# Nanobody substitutions against a CRM domain-containing protein

The target was a CRM domain-containing protein from the FCB group: MSDLTSKQRAHLRGLAHPLKPTVHIGKEGVTDAAVDNLLETLAGSELVKVRVLEAAPQSAKATAHALAAKVADAVVIQVMGRNVTLYRPDPDEPEIRLPR

The starting nanobody, numbered sequentially along its chain, was: QVQLVETGGGLVQTGGSLRLSCKASGRPVRVFALGWFRQAPGKERDFVAKIKGSKVKITYADSVKGRFTISRDNASNMVYLLMNNLKPEDTAVYYCAALPLERRRPFRPENIDYWGQGTQVTVSS

Predicted starting complex, target first:
Amino acid sequence: MSDLTSKQRAHLRGLAHPLKPTVHIGKEGVTDAAVDNLLETLAGSELVKVRVLEAAPQSAKATAHALAAKVADAVVIQVMGRNVTLYRPDPDEPEIRLPR
Amino acid sequence: QVQLVETGGGLVQTGGSLRLSCKASGRPVRVFALGWFRQAPGKERDFVAKIKGSKVKITYADSVKGRFTISRDNASNMVYLLMNNLKPEDTAVYYCAALPLERRRPFRPENIDYWGQGTQVTVSS
């Protein structure tokens, strides 16, 4: 995955703003089941907001990196408080058009 | 390990209906892009329909839009293809296909990890 430009990241953050978290990371952290849930969610939406619960063993930032390492071509767009936004373009039917 | 088994093929007259079923084992269907391809004699396997994701993304080949419906039941680990208003040109062997979501590859024959054995659909005039 190519690095996203500042303009592209700002575009994605704007799209992510109204999203509610649909994936939660709790006390067990980034498990295989959590990765499967994230994969299923990303297969239906190129942009996903993850909530890192207070009980989680790692910070939101560390959790974001762990998730991105386990999901090929997923990009961390934003870590804001306990919310992590991930972007993964659909290989067949991309929905989000990036500027430039 | 992962196995796909199709059922529901058969002989039907033009205008008729069939429902194909694909039972997956080994892994939950929710972690795949799943769908159907079909192969007529002397032809390559052509895309028919696919389904994936928790927000259920569905895509159909233009030739089957409005006539075929793909669906998925995560609890029973099944994928279905309801085929209505069948035409002689729908005659083919239909294959269930699965591509793990972690692969992030286009849903095309060369990328498919798992195939079913195929089920014959024959549409008579």

All structures and binding outcomes here were predicted by computation, and none was measured.

## CDR2, CDR1 and the target helix

Round 1 made p.Gly53Ser + p.Ser54Arg in CDR2. Gly53 had grazed target Glu40, Ala43 and Gly44, while Ser54 lay against Glu40, hydrogen-bonded backbone to backbone. Of the two, start and variant, the better predicted binder was the start. Arg54 hardly reached Glu40, and new salt bridges elsewhere apparently did not make up for the lost backbone bond.

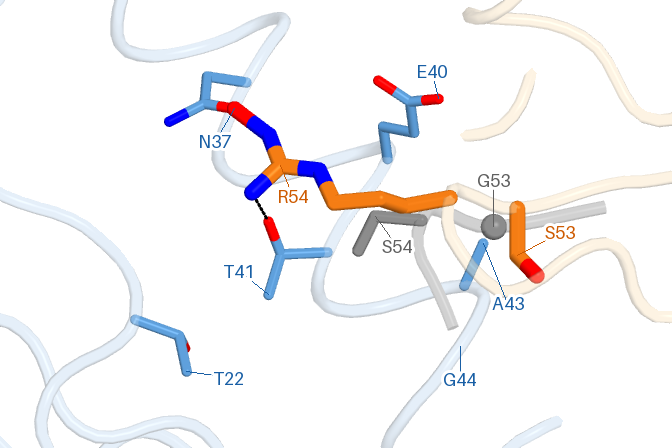
p.Gly53Ser + p.Ser54Arg near target Glu40, Ala43 and Gly44, with old side chains gray, new ones orange and target residues blue. The close-ups each come from a single predicted structure, whose polar contacts are dashed; a bond that most other predictions lack is treated as absent in the text.

Round 2 made p.Arg30Lys + p.Pro106Ser. Arg30 in CDR1 had formed a salt bridge with target Glu40, and Pro106 in CDR3 rested on target Pro91. Predicted affinity rose above the start's, and both substitutions were carried forward. Lys30 lost the bridge but hydrogen-bonded to target Asn37, Ser106 bonded to target Asp92, and binder Glu102 gained a backbone bond with target Ala72. These bonds may have helped, though neither substitution was tested alone.

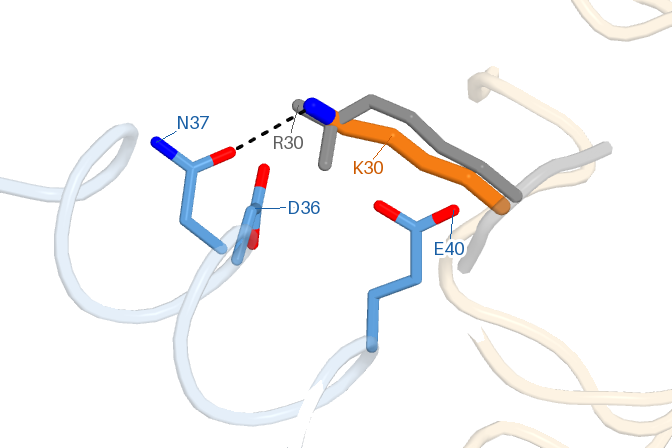
p.Arg30Lys beside target Asp36, Asn37 and Glu40.

## CDR2 and CDR3 around target Leu39 to Gly44

Round 3 made p.Gly53Asp + p.Arg104Val. Gly53 had skimmed the target helix; Arg104 in CDR3 had a salt bridge to target Asp73 and a hydrogen bond to the target's Pro89 backbone. Together, these substitutions greatly weakened predicted binding. Val104 made neither polar contact, Asp53 pressed on target Gly44, and binder Ser54 left target Glu40. Either site could have been responsible.

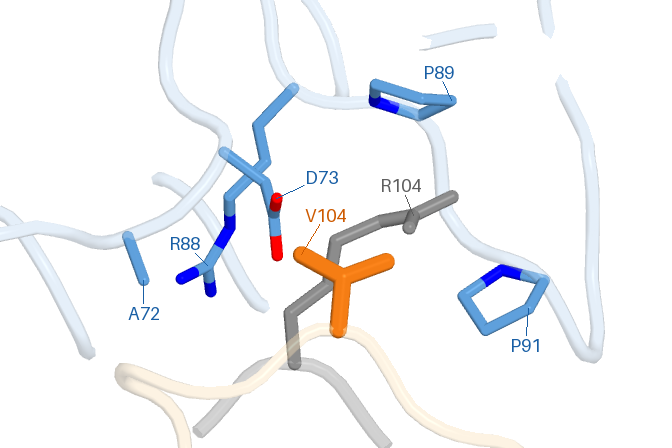
p.Arg104Val among target Asp73, Arg88, Pro89 and Pro91.

Round 4 made p.Lys55Phe + p.Glu102Asp. Lys55 in CDR2 had touched target Gly44; Glu102 in CDR3 lay on target Leu39, its backbone bonded to target Ala72 and Arg88. The prediction: a worse binder. Phe55 met target Thr22 instead, while Asp102 kept its predecessor's contacts, leaving the cause unclear.

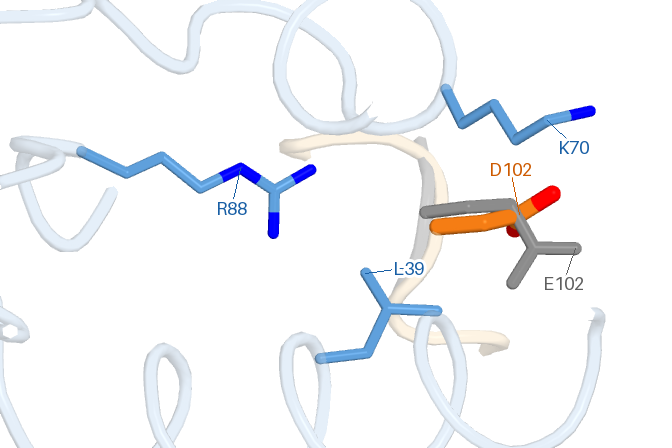
p.Glu102Asp beside target Leu39, Lys70 and Arg88.

Round 5 made p.Leu101Val in CDR3, where leucine had nestled against target Leu39 and Ala43. By the model's reckoning, the variant was a far weaker binder than the best design so far. Val101 kept those partners, but binder Lys30, Val31 and Lys55 each lost a contact. The shorter, beta-branched side chain may have changed how the whole nanobody sat.

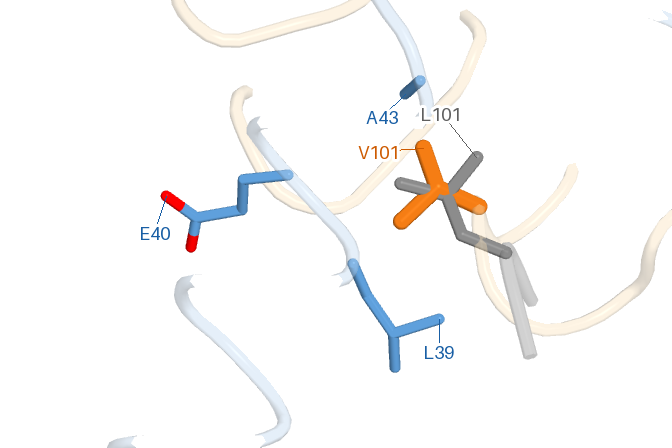
p.Leu101Val facing target Leu39, Glu40 and Ala43.

Round 6 made p.Gly53Pro, at the glycine that grazed target Glu40, Ala43 and Gly44. This variant was predicted to bind far less tightly than the best design so far. No reliable bound structure emerged, but proline's ring plausibly crowded the helix or restricted CDR2's backbone.

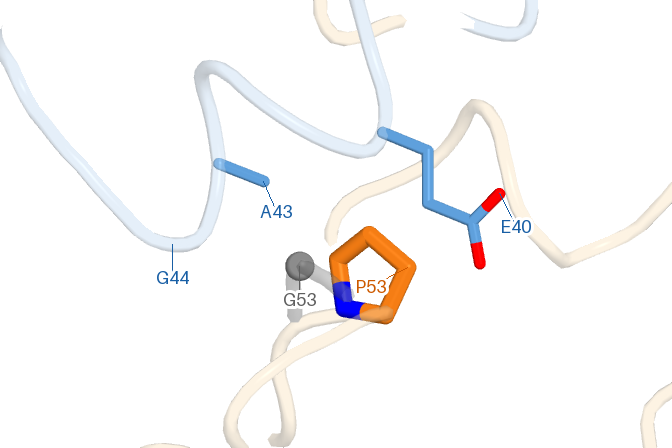
p.Gly53Pro near target Glu40, Ala43 and Gly44.

Round 7 made p.Ser54Thr + p.Leu101Pro. Ser54 had held target Glu40, and Leu101 had covered target Leu39 and Ala43. Between this variant and the best design so far, the latter was much the better predicted binder. The variant could not be placed on the target with confidence, so no contacts explained the loss.

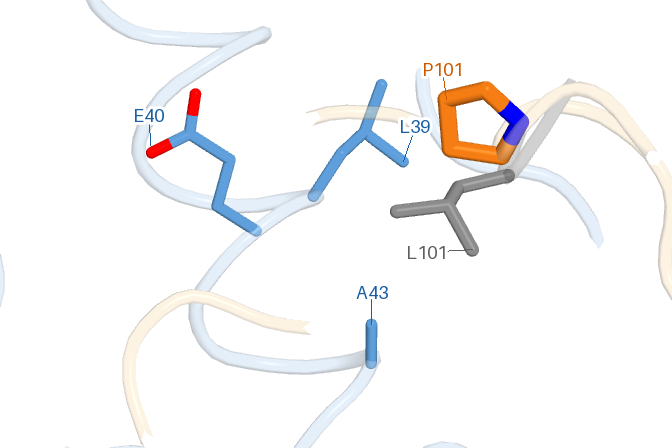
p.Leu101Pro near target Leu39, Glu40 and Ala43.

Round 8 made p.Glu102Asp + p.Arg105Lys in CDR3. Glu102 had contacted target Leu39, Ala72 and Arg88, whereas Arg105 only brushed target Pro91. Predicted affinity sank below that of the best design so far. Lys105 still brushed Pro91, but Asp102 lost both backbone bonds. Aspartate's second appearance in a weaker pair suggested that it suited this position poorly.

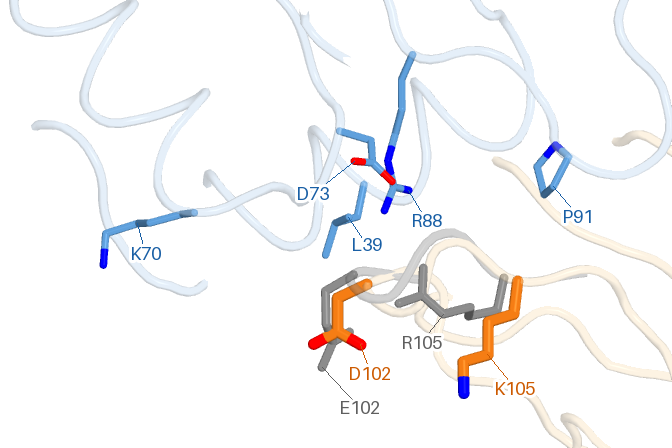
p.Glu102Asp + p.Arg105Lys with target Leu39, Arg88 and Pro91.

Round 9 made p.Gly53Glu + p.Ser106Gln. Gly53 had lain close to the target helix, and Ser106 had hydrogen-bonded to target Asp92. The pair greatly weakened computed binding. Gln106 touched Asp92 without that bond, Glu53 met target Gly44, and binder Ser54 again left target Glu40. Either lost bond might have mattered.

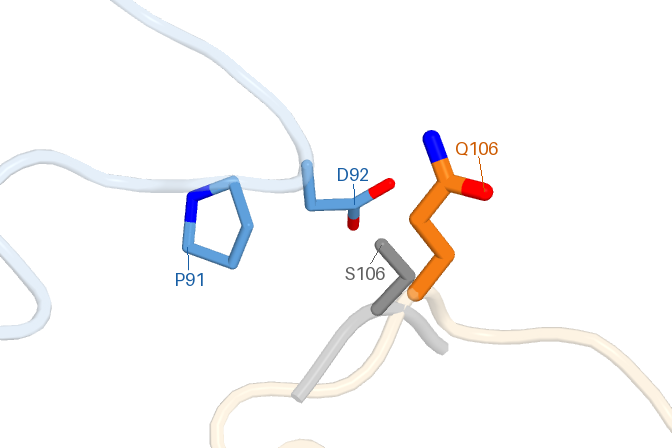
p.Ser106Gln beside target Pro91 and Asp92.

Round 10 made p.Gly53Ser alone, next to target Glu40, Ala43 and Gly44. The modelled result: a worse binder. Ser53 only grazed Ala43, and binder Ser54 lost its hold on Glu40, although salt bridges formed elsewhere. Even a small side chain here seemed to keep CDR2 from seating against the helix.

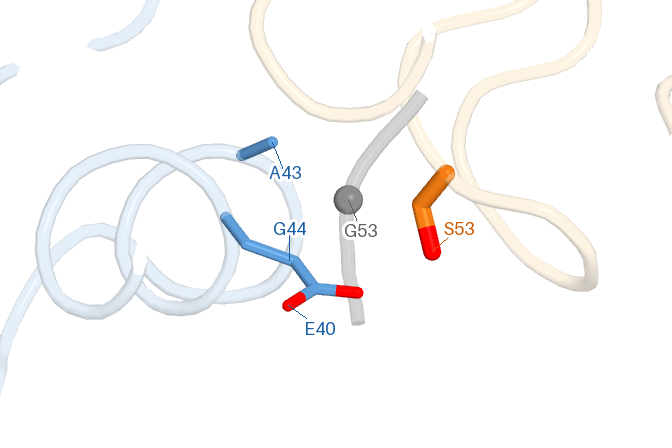
p.Gly53Ser facing target Glu40, Ala43 and Gly44.

## CDR1 and target Asp36

Round 11 made p.Val31Pro + p.Leu101Met. Val31 had rested on target Asp36, and Leu101 on target Leu39 and Ala43. The model judged the variant a far weaker binder than the best design so far. Met101 kept leucine's partners, Pro31 also reached target Leu39 and Glu40, and binder Lys30 lost its contacts. Ser54 of the binder bonded differently to Glu40. The added packing may have disturbed the fit, but the two effects could not be separated.

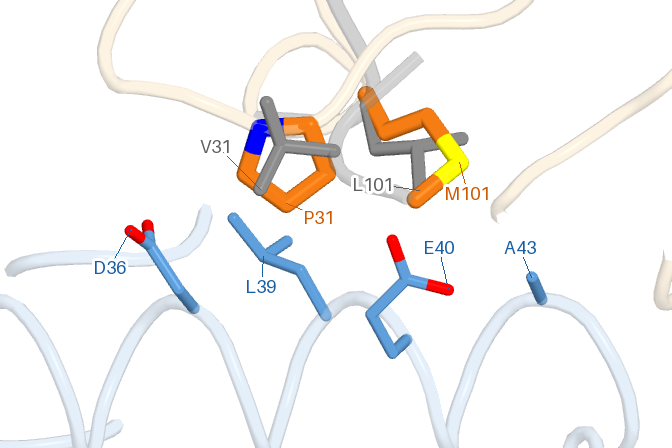
p.Val31Pro + p.Leu101Met along target Asp36, Leu39, Glu40 and Ala43.

Round 12 made p.Val31Asn, replacing the valine that lay against target Asp36. This variant was expected to bind less tightly than the best design so far. Asn31 scarcely met Asp36, and binder Lys55 and Lys57 left target Gly44. Valine's particular shape probably helped to position the binder.

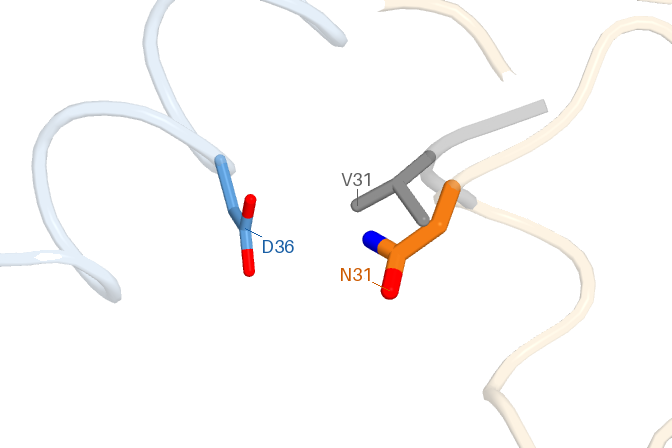
p.Val31Asn beside target Asp36.

## CDR3 and the target loops

Round 13 made p.Arg104Asn. The arginine had lain against target Asp73, Arg88, Pro89 and Pro91, forming a salt bridge with Asp73. Of the variant and the best design so far, the better predicted binder was the variant, which was carried forward. Asn104 hydrogen-bonded to Asp73 and retained the bond to Pro89's backbone. Removing a long, positive side chain from beside Arg88 may have outweighed losing the bridge.

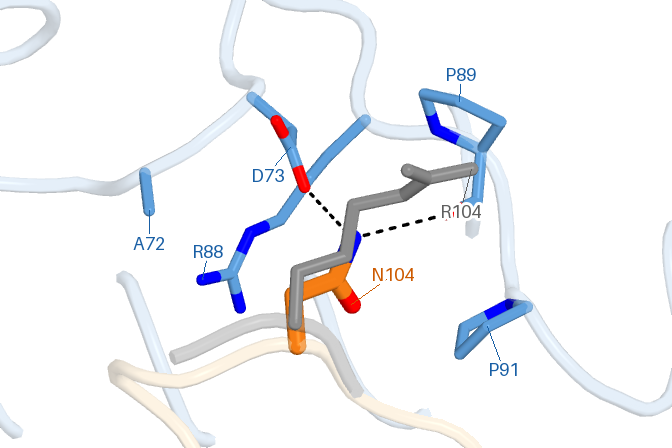
p.Arg104Asn among target Asp73, Arg88, Pro89 and Pro91.

Round 14 made p.Asn104Gly, at the residue now bonded to target Asp73 and Pro89. Predicted affinity stayed about level with the best design so far, and asparagine was retained. Gly104 made only glancing contacts, while binder Lys30 and Glu102 recovered hydrogen bonds lost in the previous round. That round's gain therefore probably owed more to removing arginine than to asparagine's own bonds.

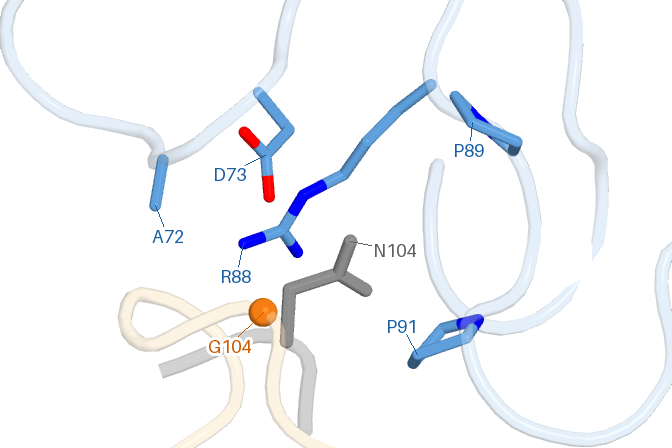
p.Asn104Gly among target Ala72, Asp73, Arg88 and Pro91.

Round 15 made p.Phe32Tyr + p.Glu102Ile. Phe32 in CDR1 had no lasting target contact; Glu102 lay on target Leu39, its backbone bonded to target Arg88. These substitutions strengthened predicted binding, and both were kept. Ile102 preserved those contacts, Tyr32 still had no steady partner, and binder Arg27 gained a salt bridge with target Asp36. A hydrophobic side chain plausibly suited Leu39 better than either acid, though tyrosine could have contributed indirectly.

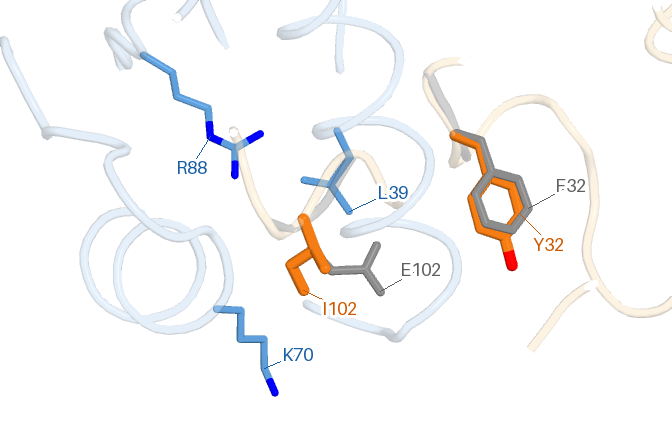
p.Phe32Tyr + p.Glu102Ile with target Leu39, Lys70 and Arg88.

Round 16 made p.Arg105Lys, where arginine had brushed target Asp73, Pro91 and Asp92. The prediction: essentially no change in binding, so arginine stayed. Lys105 only grazed Pro91. This tolerance pointed toward Asp102 as the liability in round 8, although the background differed.

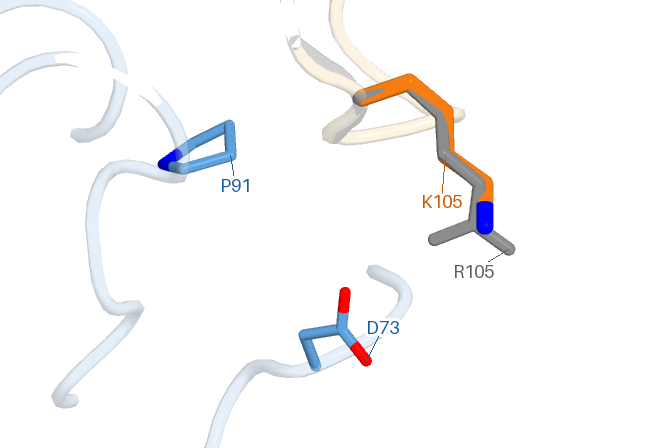
p.Arg105Lys near target Asp73 and Pro91.

## The whole interface

The best design overall came from round 15 and carried p.Arg30Lys + p.Phe32Tyr + p.Glu102Ile + p.Arg104Asn + p.Pro106Ser. It was predicted to bind far better than the start, and its sequence was: QVQLVETGGGLVQTGGSLRLSCKASGRPVKVYALGWFRQAPGKERDFVAKIKGSKVKITYADSVKGRFTISRDNASNMVYLLMNNLKPEDTAVYYCAALPLIRNRSFRPENIDYWGQGTQVTVSS

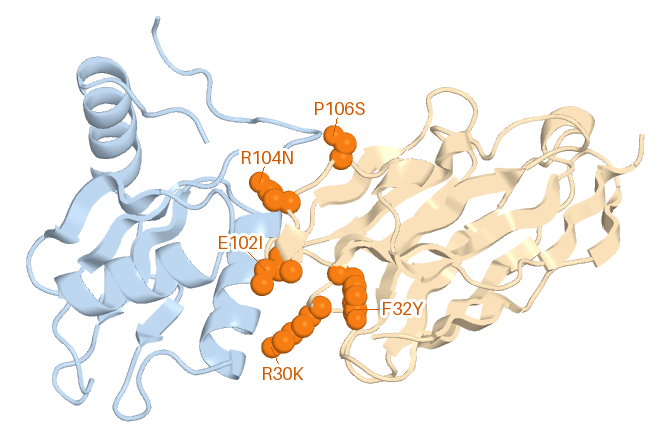
The final complex, with the target pale blue, the binder pale orange and side chains that differ from the start as orange spheres.

Against the target helix, the predictions favored a binder with valine at 31, leucine at 101 and glycine at 53, beside a Ser54 whose backbone bonded to target Glu40. Hydrophobic Ile102, along with Lys30 and Ser106 as hydrogen-bonding residues, was also favored, though each was tested only in a pair. Binder Lys50, Lys52 and Lys57, never varied, supplied positive charge to the target's acidic loop from Asp90 to Glu95. Binder position 104 did better with asparagine or glycine than with arginine, while 105 accepted either arginine or lysine. The predictions argued against adding a side chain at 53, reshaping Leu101 or Val31 and, less certainly, placing aspartate at 102.